# Designing an antibody Fv against a protein-glutamate methylesterase

The target is a protein-glutamate methylesterase from Bacillaceae, possibly a single domain of it: MKINKKIICIGTSTGGPRALQTVLTQLPENLPAPIVIVQHMPPTFTKSLANRLDAICEIAVKEAEDGEELQNGVAYIAPGGKHLKVVEAGLRLVANITEEPTVNGHRPSVDVLFHSASLLDPYDKIAVIMTGMGADGAAGLIEMKQRGETHAIAEAEASCIVFGMPRAAVNTGMVDTIVELDQIASHILKYIG

The starting Fv, with heavy and light chains each numbered sequentially: VH: EVQLVESGGGLVQPDGSLRLSCAVSGYSISGGKEWNWIRQAPGKGLEWVASVFLADVTDYNPSVKGRITISRDDSKNTFYLQMNSLRAEDTAVYYCARNFFRGGRRAADVWGQGTLVTVSS VL: DIQLTQSPSSLSASVGDRVTITCRASQSISTSRKTSLNWYQQKPGKAPKLLIYAASILHSGVPSRFSGSGSGTDFTLTISSLQPEDFATYYCQQTRRLPPTFGQGTKVEIK

Predicted starting complex, target first:
């Protein structure tokens, strides 16, 4: 029985669709963790983004649905206009989609996702913050690092379209690894084992 | 009825430049599909050239990278292929095509009629 | 790049014949969940037309005499009873890896 399962949590904004393509296409179909993603994006676009990523990746990629159990080798994109949380329901890890107010001016918000992940005591977390404007994700990253085992990766300035969210993450002092976009997938795989 | 119409082909000298256009009607170019350029040299098979998804997610065949740029203009419902430093091997009929996504797969379900580009000294 | 090799390069057949065209990929284009292989038909002077996607799913409006099968590296397109309008060149395409690539084509001619 595994007692330290893993979950990968990703936050992005401006430049994020290209960044997600670069990272997710390098991940193998047998990835032993689910991936949960916040991309700051309007409701009309998150389904299309998920569908395209699903077509080009070995892993499955879908827009997250409320109440679904998260599966290894599947990436779940927060629906635009709503928040994505991860919660334990018995022995299952479940997506929870809510319409609570915006956080940091965003819905979905990376901080909302990361906060929910910080509450998952039996999980080791990989937190990834890539290109985007603003600071969403920084507060949640602090919570994840303080509450449990988290490996934090930020996209390096040289590869960012906008070095905002990664810079804010780095400024927390909580980031373990700073690498350019094309190296993020290999670092995720190194930590996952 | 979705239609794609290419324009801008013609005769061009080596090392010259040409811009192809694909006008889309019956469907919004911002509607969540992938837009492609695919070419076919005389008597030869099909070769994918470039694609654009959303305003800024572009991919290029390595054989043309650095010389070719795909772009789109949502206000004109049109996407483009800018070709620079043209060579004889770029002589082909250039098709524009729309990819759909379904069940984790993609395919080109709508094609234009093609526009001929001839690179000749 | 993933190379697709079609066999035969050309064939001659009569109306009513069963025709089988193969496409072999240089590496697997399947996962446990999906197969990224398409078939197109192209008539002289015209753009290609989608026949089959996902190796076996018939595109809307394509006659049921067309079918596709296969997984991994080996795929087939079958025309169960060849019709006069089926004389054309057929291409497979993979969309698993960048760049998406096509087979070299199989020309189906009247005997």
């Amino acid at each position: 029985m595994k007692i330290n399962k893993k979950i990968i949590c990703i936050g992005t904004s401006t430049g994020g669709p290209r960044a997600l393509q670069t990272v997710l296409t390098q991940l193998p179909e047998n990835l032993p963790a689910p991936i949960v993603i916040v991309q700051h994006m309007p409701p009309t676009f998150t389904k299309s983004l998920a569908n395209r990523l699903d077509a080009i990746c070995e892993i499955a990629v879908k827009e997250a649905e409320d109440g679904e159990e998260l599966q290894n080798g599947v990436a779940y994109i927060a629906p635009g206009g709503k928040h994505l949380k991860v919660v334990e329901a018995g022995l299952r890890l479940v997506a929870n989609i809510t319409e609570e107010p915006t956080v940091n001016g965003h819905r979905p918000s990376v901080d909302v996702l990361f906060h929910s992940a910080s509450l998952l005591d039996p999980y080791d977390k990989i937190a990834v913050i890539m290109t985007g404007m603003g600071a969403d994700g920084a507060a949640g990253l602090i919570e994840m690092k303080q509450r449990g085992e988290t490996h934090a990766i930020a996209e390096a300035e040289a590869s960012c379209i906008v070095f905002g969210m990664p810079r804010a993450a780095v400024n927390t002092g909580m980031v373990d690894t700073i690498v350019e976009l094309d190296q993020i997938a290999s670092h995720i795989l190194k930590y996952i084992g | 009825e979705v239609q794609l119409v290419e324009s801008g082909g013609g005769l061009v000298q080596p090392d010259g430049s040409l811009r192809l256009s694909c006008a889309v009607s019956g469907y919004s170019i911002s509607g969540g599909k992938e837009w492609n350029w695919i070419r076919q040299a005389p008597g030869k098979g099909l070769e994918w050239v470039a694609s654009v998804f959303l305003a800024d997610v572009t991919d290029y065949n390595p054989s043309v990278k650095g010389r070719i740029t795909i772009s789109r203009d949502d206000s004109k419902n049109t996407f483009y292929l800018q070709m620079n430093s043209l060579r004889a091997e770029d002589t082909a009929v250039y098709y524009c095509a729309r990819n759909f996504f379904r069940g984790g797969r993609r395919a080109a379900d709508v094609w234009g009629q093609g526009t001929l580009v001839t690179v000749s000294s | 790049d993933i190379q697709l090799t079609q066999s035969p390069s050309s064939l001659s057949a009569s109306v009513g014949d069963r025709v089988t065209i193969t496409c072999r990929a240089s590496q697997s284009i399947s996962t446990s969940r999906k197969t990224s292989l398409n078939w197109y038909q192209q008539k002289p002077g015209k753009a290609p037309k989608l026949l089959i996607y996902a190796a076996s799913i018939l595109h809307s409006g394509v006659p049921s005499r067309f079918s596709g099968s296969g997984s991994g590296t080996d795929f087939t397109l079958t025309i169960s009873s060849l019709q006069p309008e089926d004389f054309a060149t057929y291409y497979c395409q993979q969309t698993r890896r960048l760049p998406p690539t096509f087979g070299q084509g199989t020309k189906v001619e009247i005997k």

All structures here are computed models, and the binding outcomes drawn from them are predictions rather than measurements.

## Variant 1

Q: What does heavy E34M + V57T do to the starting design, our first reference?

A: The calculation strongly disfavors it, and the reference stands. Heavy E34, in CDR-H1, forms a salt bridge with target R52, while heavy V57, in CDR-H2, packs against target P17. The variant has no reliable pose from which to read new contacts. Methionine cannot pair with a charge and threonine is more polar than valine, so either could be responsible.

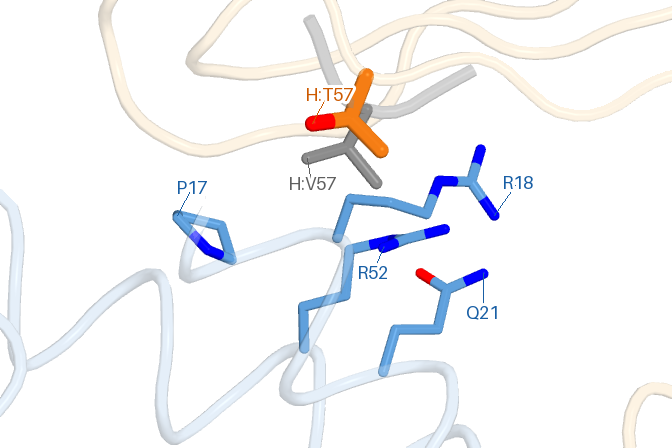
Heavy V57T, laid onto the earlier design's pose near target P17, R18, Q21 and R52, with the old side chain gray, the new one orange and target residues blue. Here and below, any dashes link polar atoms that lie close in one sampled model; the discussion ignores those that don't recur across predictions.

## Variant 2

Q: How does heavy F101Y, in CDR-H3, fare?

A: It is heavily disfavored and is dropped. The reference's phenylalanine lies against N51, R52 and A55 on a target helix. Tyrosine adds only a hydroxyl, yet the model no longer places the binder with confidence. The site may have little tolerance for a polar tip on the ring.

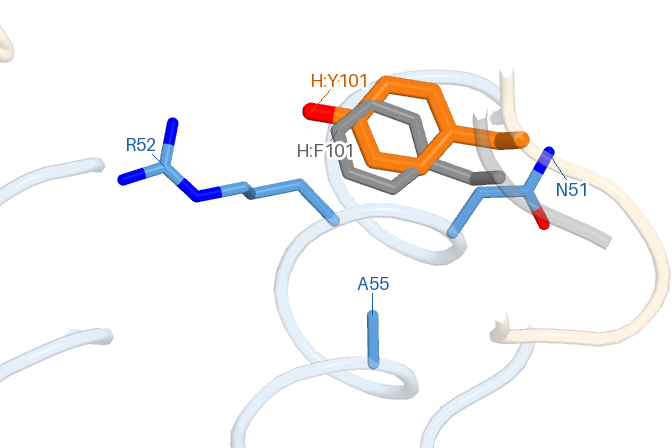
Heavy F101Y beside target N51, R52 and A55.

## Variant 3

Q: What follows from heavy F53L, in CDR-H2?

A: The calculation disfavors it by a wide margin, so F53 stays. Its ring covers target S48, L49 and R52, whereas leucine yields no dependable pose. Both side chains are hydrophobic, which suggests that the size and flat face of the ring matter.

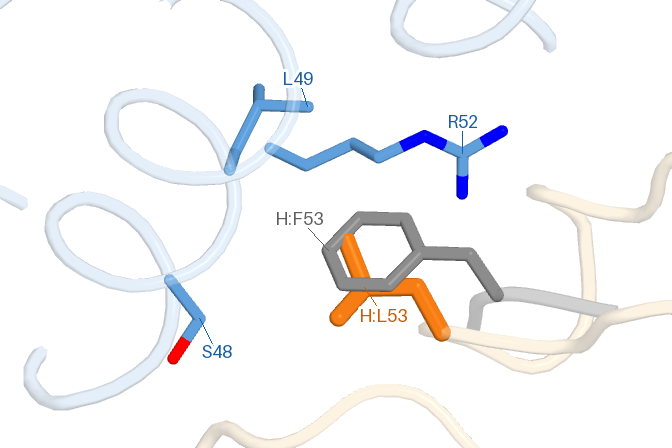
Heavy F53L beside target S48, L49 and R52.

## Variant 4

Q: What happens with heavy D59G + light T31S?

A: The pair is strongly disfavored and is set aside. Heavy D59, in CDR-H2, makes salt bridges with target R18 and R52 and a hydrogen bond to Q21; glycine holds no steady contact. In CDR-L1, light T31 rests against target E29 and E58, but serine only grazes E29.

The pose shifts, and heavy T58 loses its backbone hydrogen bond to target R18, as light K34 does its salt bridge with target D54. Removing an acid from between arginines is a plausible cause, though the replacements are not separated here.

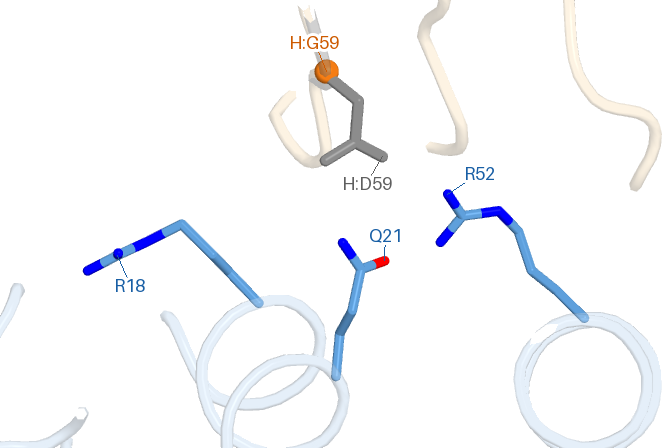
Heavy D59G beside target R18, Q21 and R52.

## Variant 5

Q: And heavy D59I alone?

A: Disfavored by the calculation, it leaves the reference in place. Isoleucine merely brushes target Q21 and R52, and the same heavy T58 and light K34 interactions disappear. Neither glycine nor a hydrophobic side chain substitutes for aspartate, so this position probably needs its negative charge.

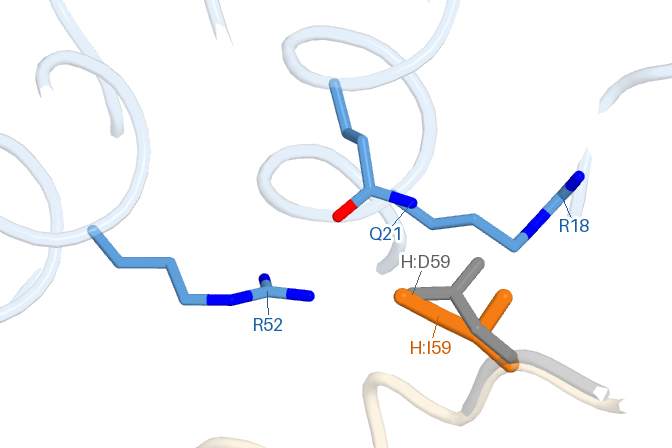
Heavy D59I beside target R18, Q21 and R52.

## Variant 6

Q: How does heavy F101L + light S32Y compare with the reference?

A: The calculation disfavors the combination, and neither replacement is kept. Leucine at heavy 101 still packs on target R52 but gives up N51 and A55. In CDR-L1, tyrosine trades the hydrogen bonds between light S32 and target E29 for simple packing, and light T31 slips off E29. Either loss could explain the result.

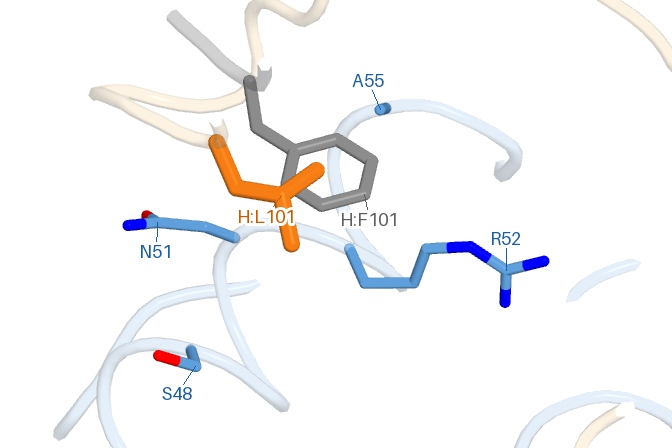
Heavy F101L beside target S48, N51, R52 and A55.

## Variant 7

Q: What is the effect of light S36D, in CDR-L1?

A: It is favored by the calculation and becomes the reference. Neither serine nor aspartate makes steady contact with the target, but their neighbors change. Light R33 gains hydrogen bonds to the backbone of target D54, E58 and I59. Meanwhile, light T31 leaves target E29 and light K34 loses its salt bridge with D54. The benefit seems indirect: the new acid may help arrange this positively charged loop.

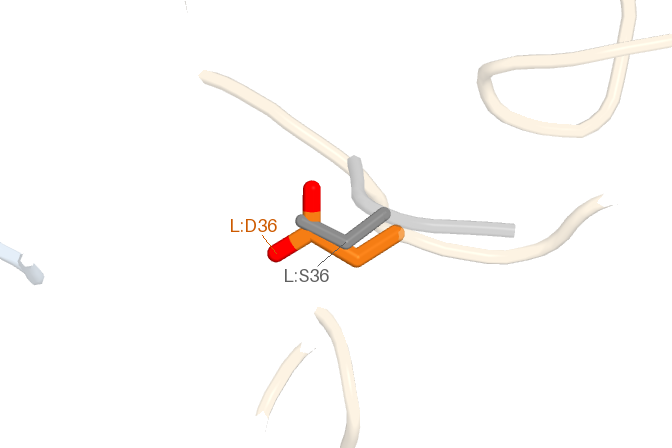
Light S36D, with no target residue close enough to be drawn.

## Variant 8

Q: What does heavy F101Y do in the design carrying light D36?

A: Again the calculation strongly disfavors it, and F101 is retained. This time tyrosine packs on target N51, R52 and A55, just as phenylalanine does, while light R33 loses its hydrogen bond to the D54 backbone. These contacts hardly explain so large a penalty. Partly burying the hydroxyl may be costly.

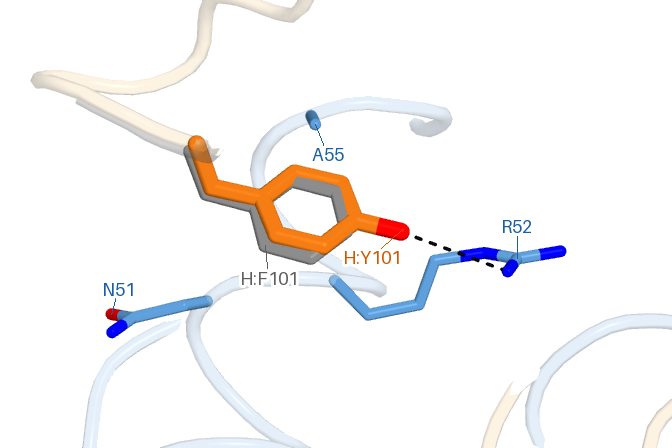
Heavy F101Y beside target N51, R52 and A55.

## Variant 9

Q: What comes of light R33S, in CDR-L1?

A: This replacement is disfavored, so the reference is unchanged. Arginine hydrogen-bonds to the backbone of target D54, E58 and I59, forms a salt bridge with D54 and packs on A60. Serine keeps none of this.

Light K34 bonds to target D54 and the I59 backbone while releasing the A55 backbone, and light T31 returns to target E29. That apparently cannot make up for arginine's reach and multiple hydrogen-bond donors.

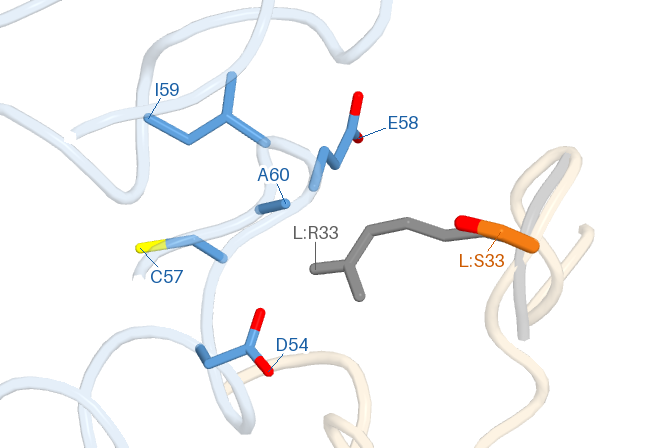
Light R33S beside target D54, C57, E58, I59 and A60.

## Variant 10

Q: How does light R96V + R97Q, in CDR-L3, turn out?

A: The calculation disfavors it, and both arginines stay. Light R96 hydrogen-bonds to the backbone of target I56 and C57, whereas valine only skims I56. Light R97 pairs with target E58, whereas glutamine finds no lasting partner. Positive side chains seem to suit these backbone oxygens and the neighboring acid, but each arginine's share is unknown.

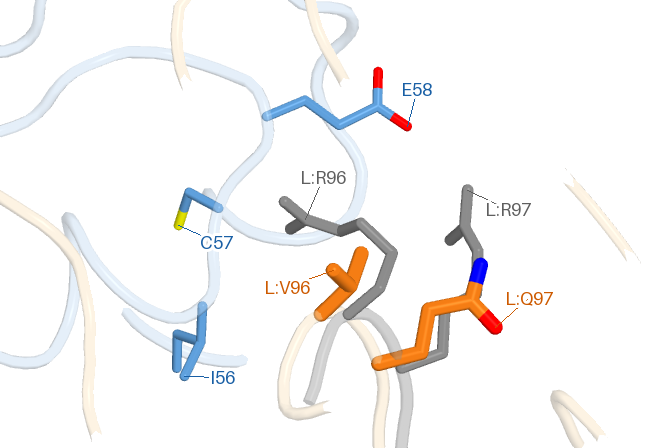
Light R96V + R97Q beside target I56, C57 and E58.

## Variant 11

Q: What about heavy L54F + light R33M?

A: It is sharply disfavored and is discarded. In CDR-H2, heavy L54 packs on target P17, but phenylalanine settles against M41 and F45 instead. Methionine at light 33 is long yet lacks arginine's charge and donors, and makes no steady contact.

Light K34 regains its salt bridge with target D54 and light R96 packs on E58, but they lose their hydrogen bonds to the A55 and I56 backbone, respectively. Variant 9 suggests that losing R33 contributes; the effect of L54F alone is unknown.

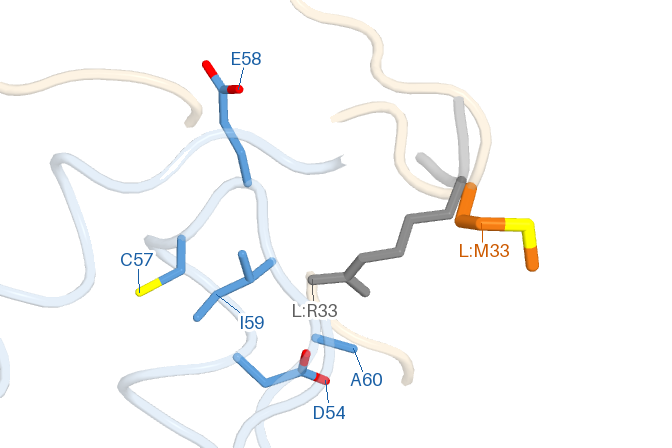
Light R33M beside target D54, C57, E58, I59 and A60.

## Variant 12

Q: Where does heavy R106Q + light I29V lead?

A: Favored by the calculation, this variant takes over as the reference. Heavy R106, in CDR-H3, packs on target A55 but brings its positive charge close to target R52. Glutamine keeps the packing without that repulsion. Light 29, in CDR-L1, has no steady target contact before or after. Charge relief is the likelier explanation, although neither replacement is tested alone.

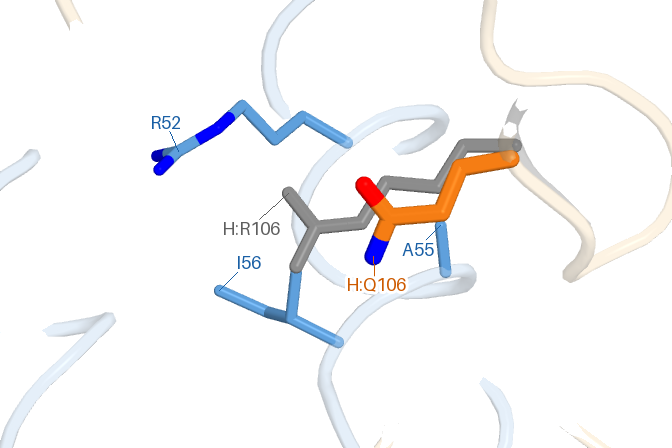
Heavy R106Q beside target R52, A55 and I56.

## Variant 13

Q: How is heavy S30N + V57S judged?

A: The calculation disfavors it, and the reference holds. Heavy 30, in CDR-H1, only grazes target F45 either way. Heavy V57 packs on target P17 and R18, while serine makes just glancing contact with these, Q21 and R52. Heavy L54 also moves from P17 to F45. Together with variant 1, this hints that position 57 prefers a nonpolar side chain, though both tests include another replacement.

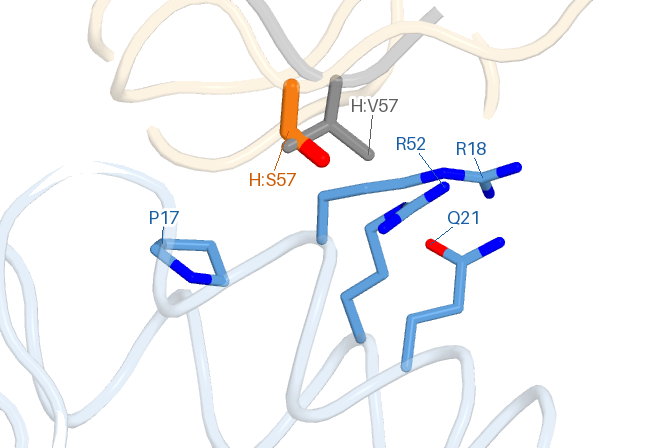
Heavy V57S beside target P17, R18, Q21 and R52.

## Variant 14

Q: What results from heavy K33Y + R102L + G103K + R105K?

A: The set is favored by the calculation and is carried forward as the reference. Heavy 33, in CDR-H1, and heavy 102, in CDR-H3, have no steady target contact in either form. Heavy 103 and 105 still only brush target D54 and A55, respectively. The contacts do not explain the gain, and no single replacement can be credited.

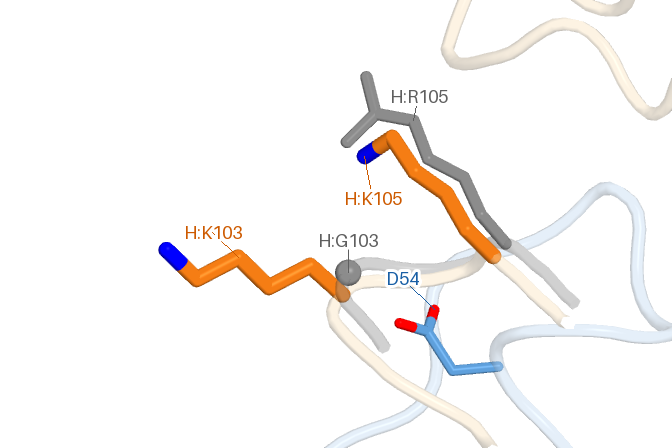
Heavy G103K + R105K near target D54.

## The resulting design

Variant 14 is the best overall, strongly favored over the start and with a confidently predicted interface. It carries heavy K33Y + R102L + G103K + R105K + R106Q and light I29V + S36D.

Its sequence is: VH: EVQLVESGGGLVQPDGSLRLSCAVSGYSISGGYEWNWIRQAPGKGLEWVASVFLADVTDYNPSVKGRITISRDDSKNTFYLQMNSLRAEDTAVYYCARNFFLKGKQAADVWGQGTLVTVSS VL: DIQLTQSPSSLSASVGDRVTITCRASQSVSTSRKTDLNWYQQKPGKAPKLLIYAASILHSGVPSRFSGSGSGTDFTLTISSLQPEDFATYYCQQTRRLPPTFGQGTKVEIK

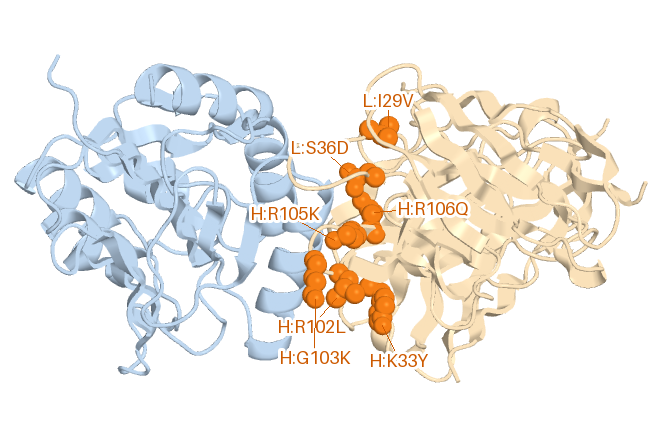
The whole final complex, with the target pale blue, the binder pale orange and side chains that differ from the start as orange spheres.

## What this target wants

Around target R18 and R52, the predictions favor acids: heavy D59 pairs with both, and heavy E34 with R52. They favor phenylalanine at heavy 53 and 101, against the helix spanning target S48 to A55. The best design also keeps nonpolar heavy L54 and V57 on target P17, and neutral heavy Q106 near R52.

Along target D54 to A60, the predictions favor long, positive hydrogen-bond donors, most clearly light R33, accompanied by light K34, R96 and R97. Light D36 appears to help indirectly, and small, polar light S32 bonds to target E29.

The models argue against tyrosine at heavy 101, leucine at heavy 53, and removing the charge at heavy 59 or light 33. More tentatively, avoid polar side chains at heavy 57 and positive charge beside target R52.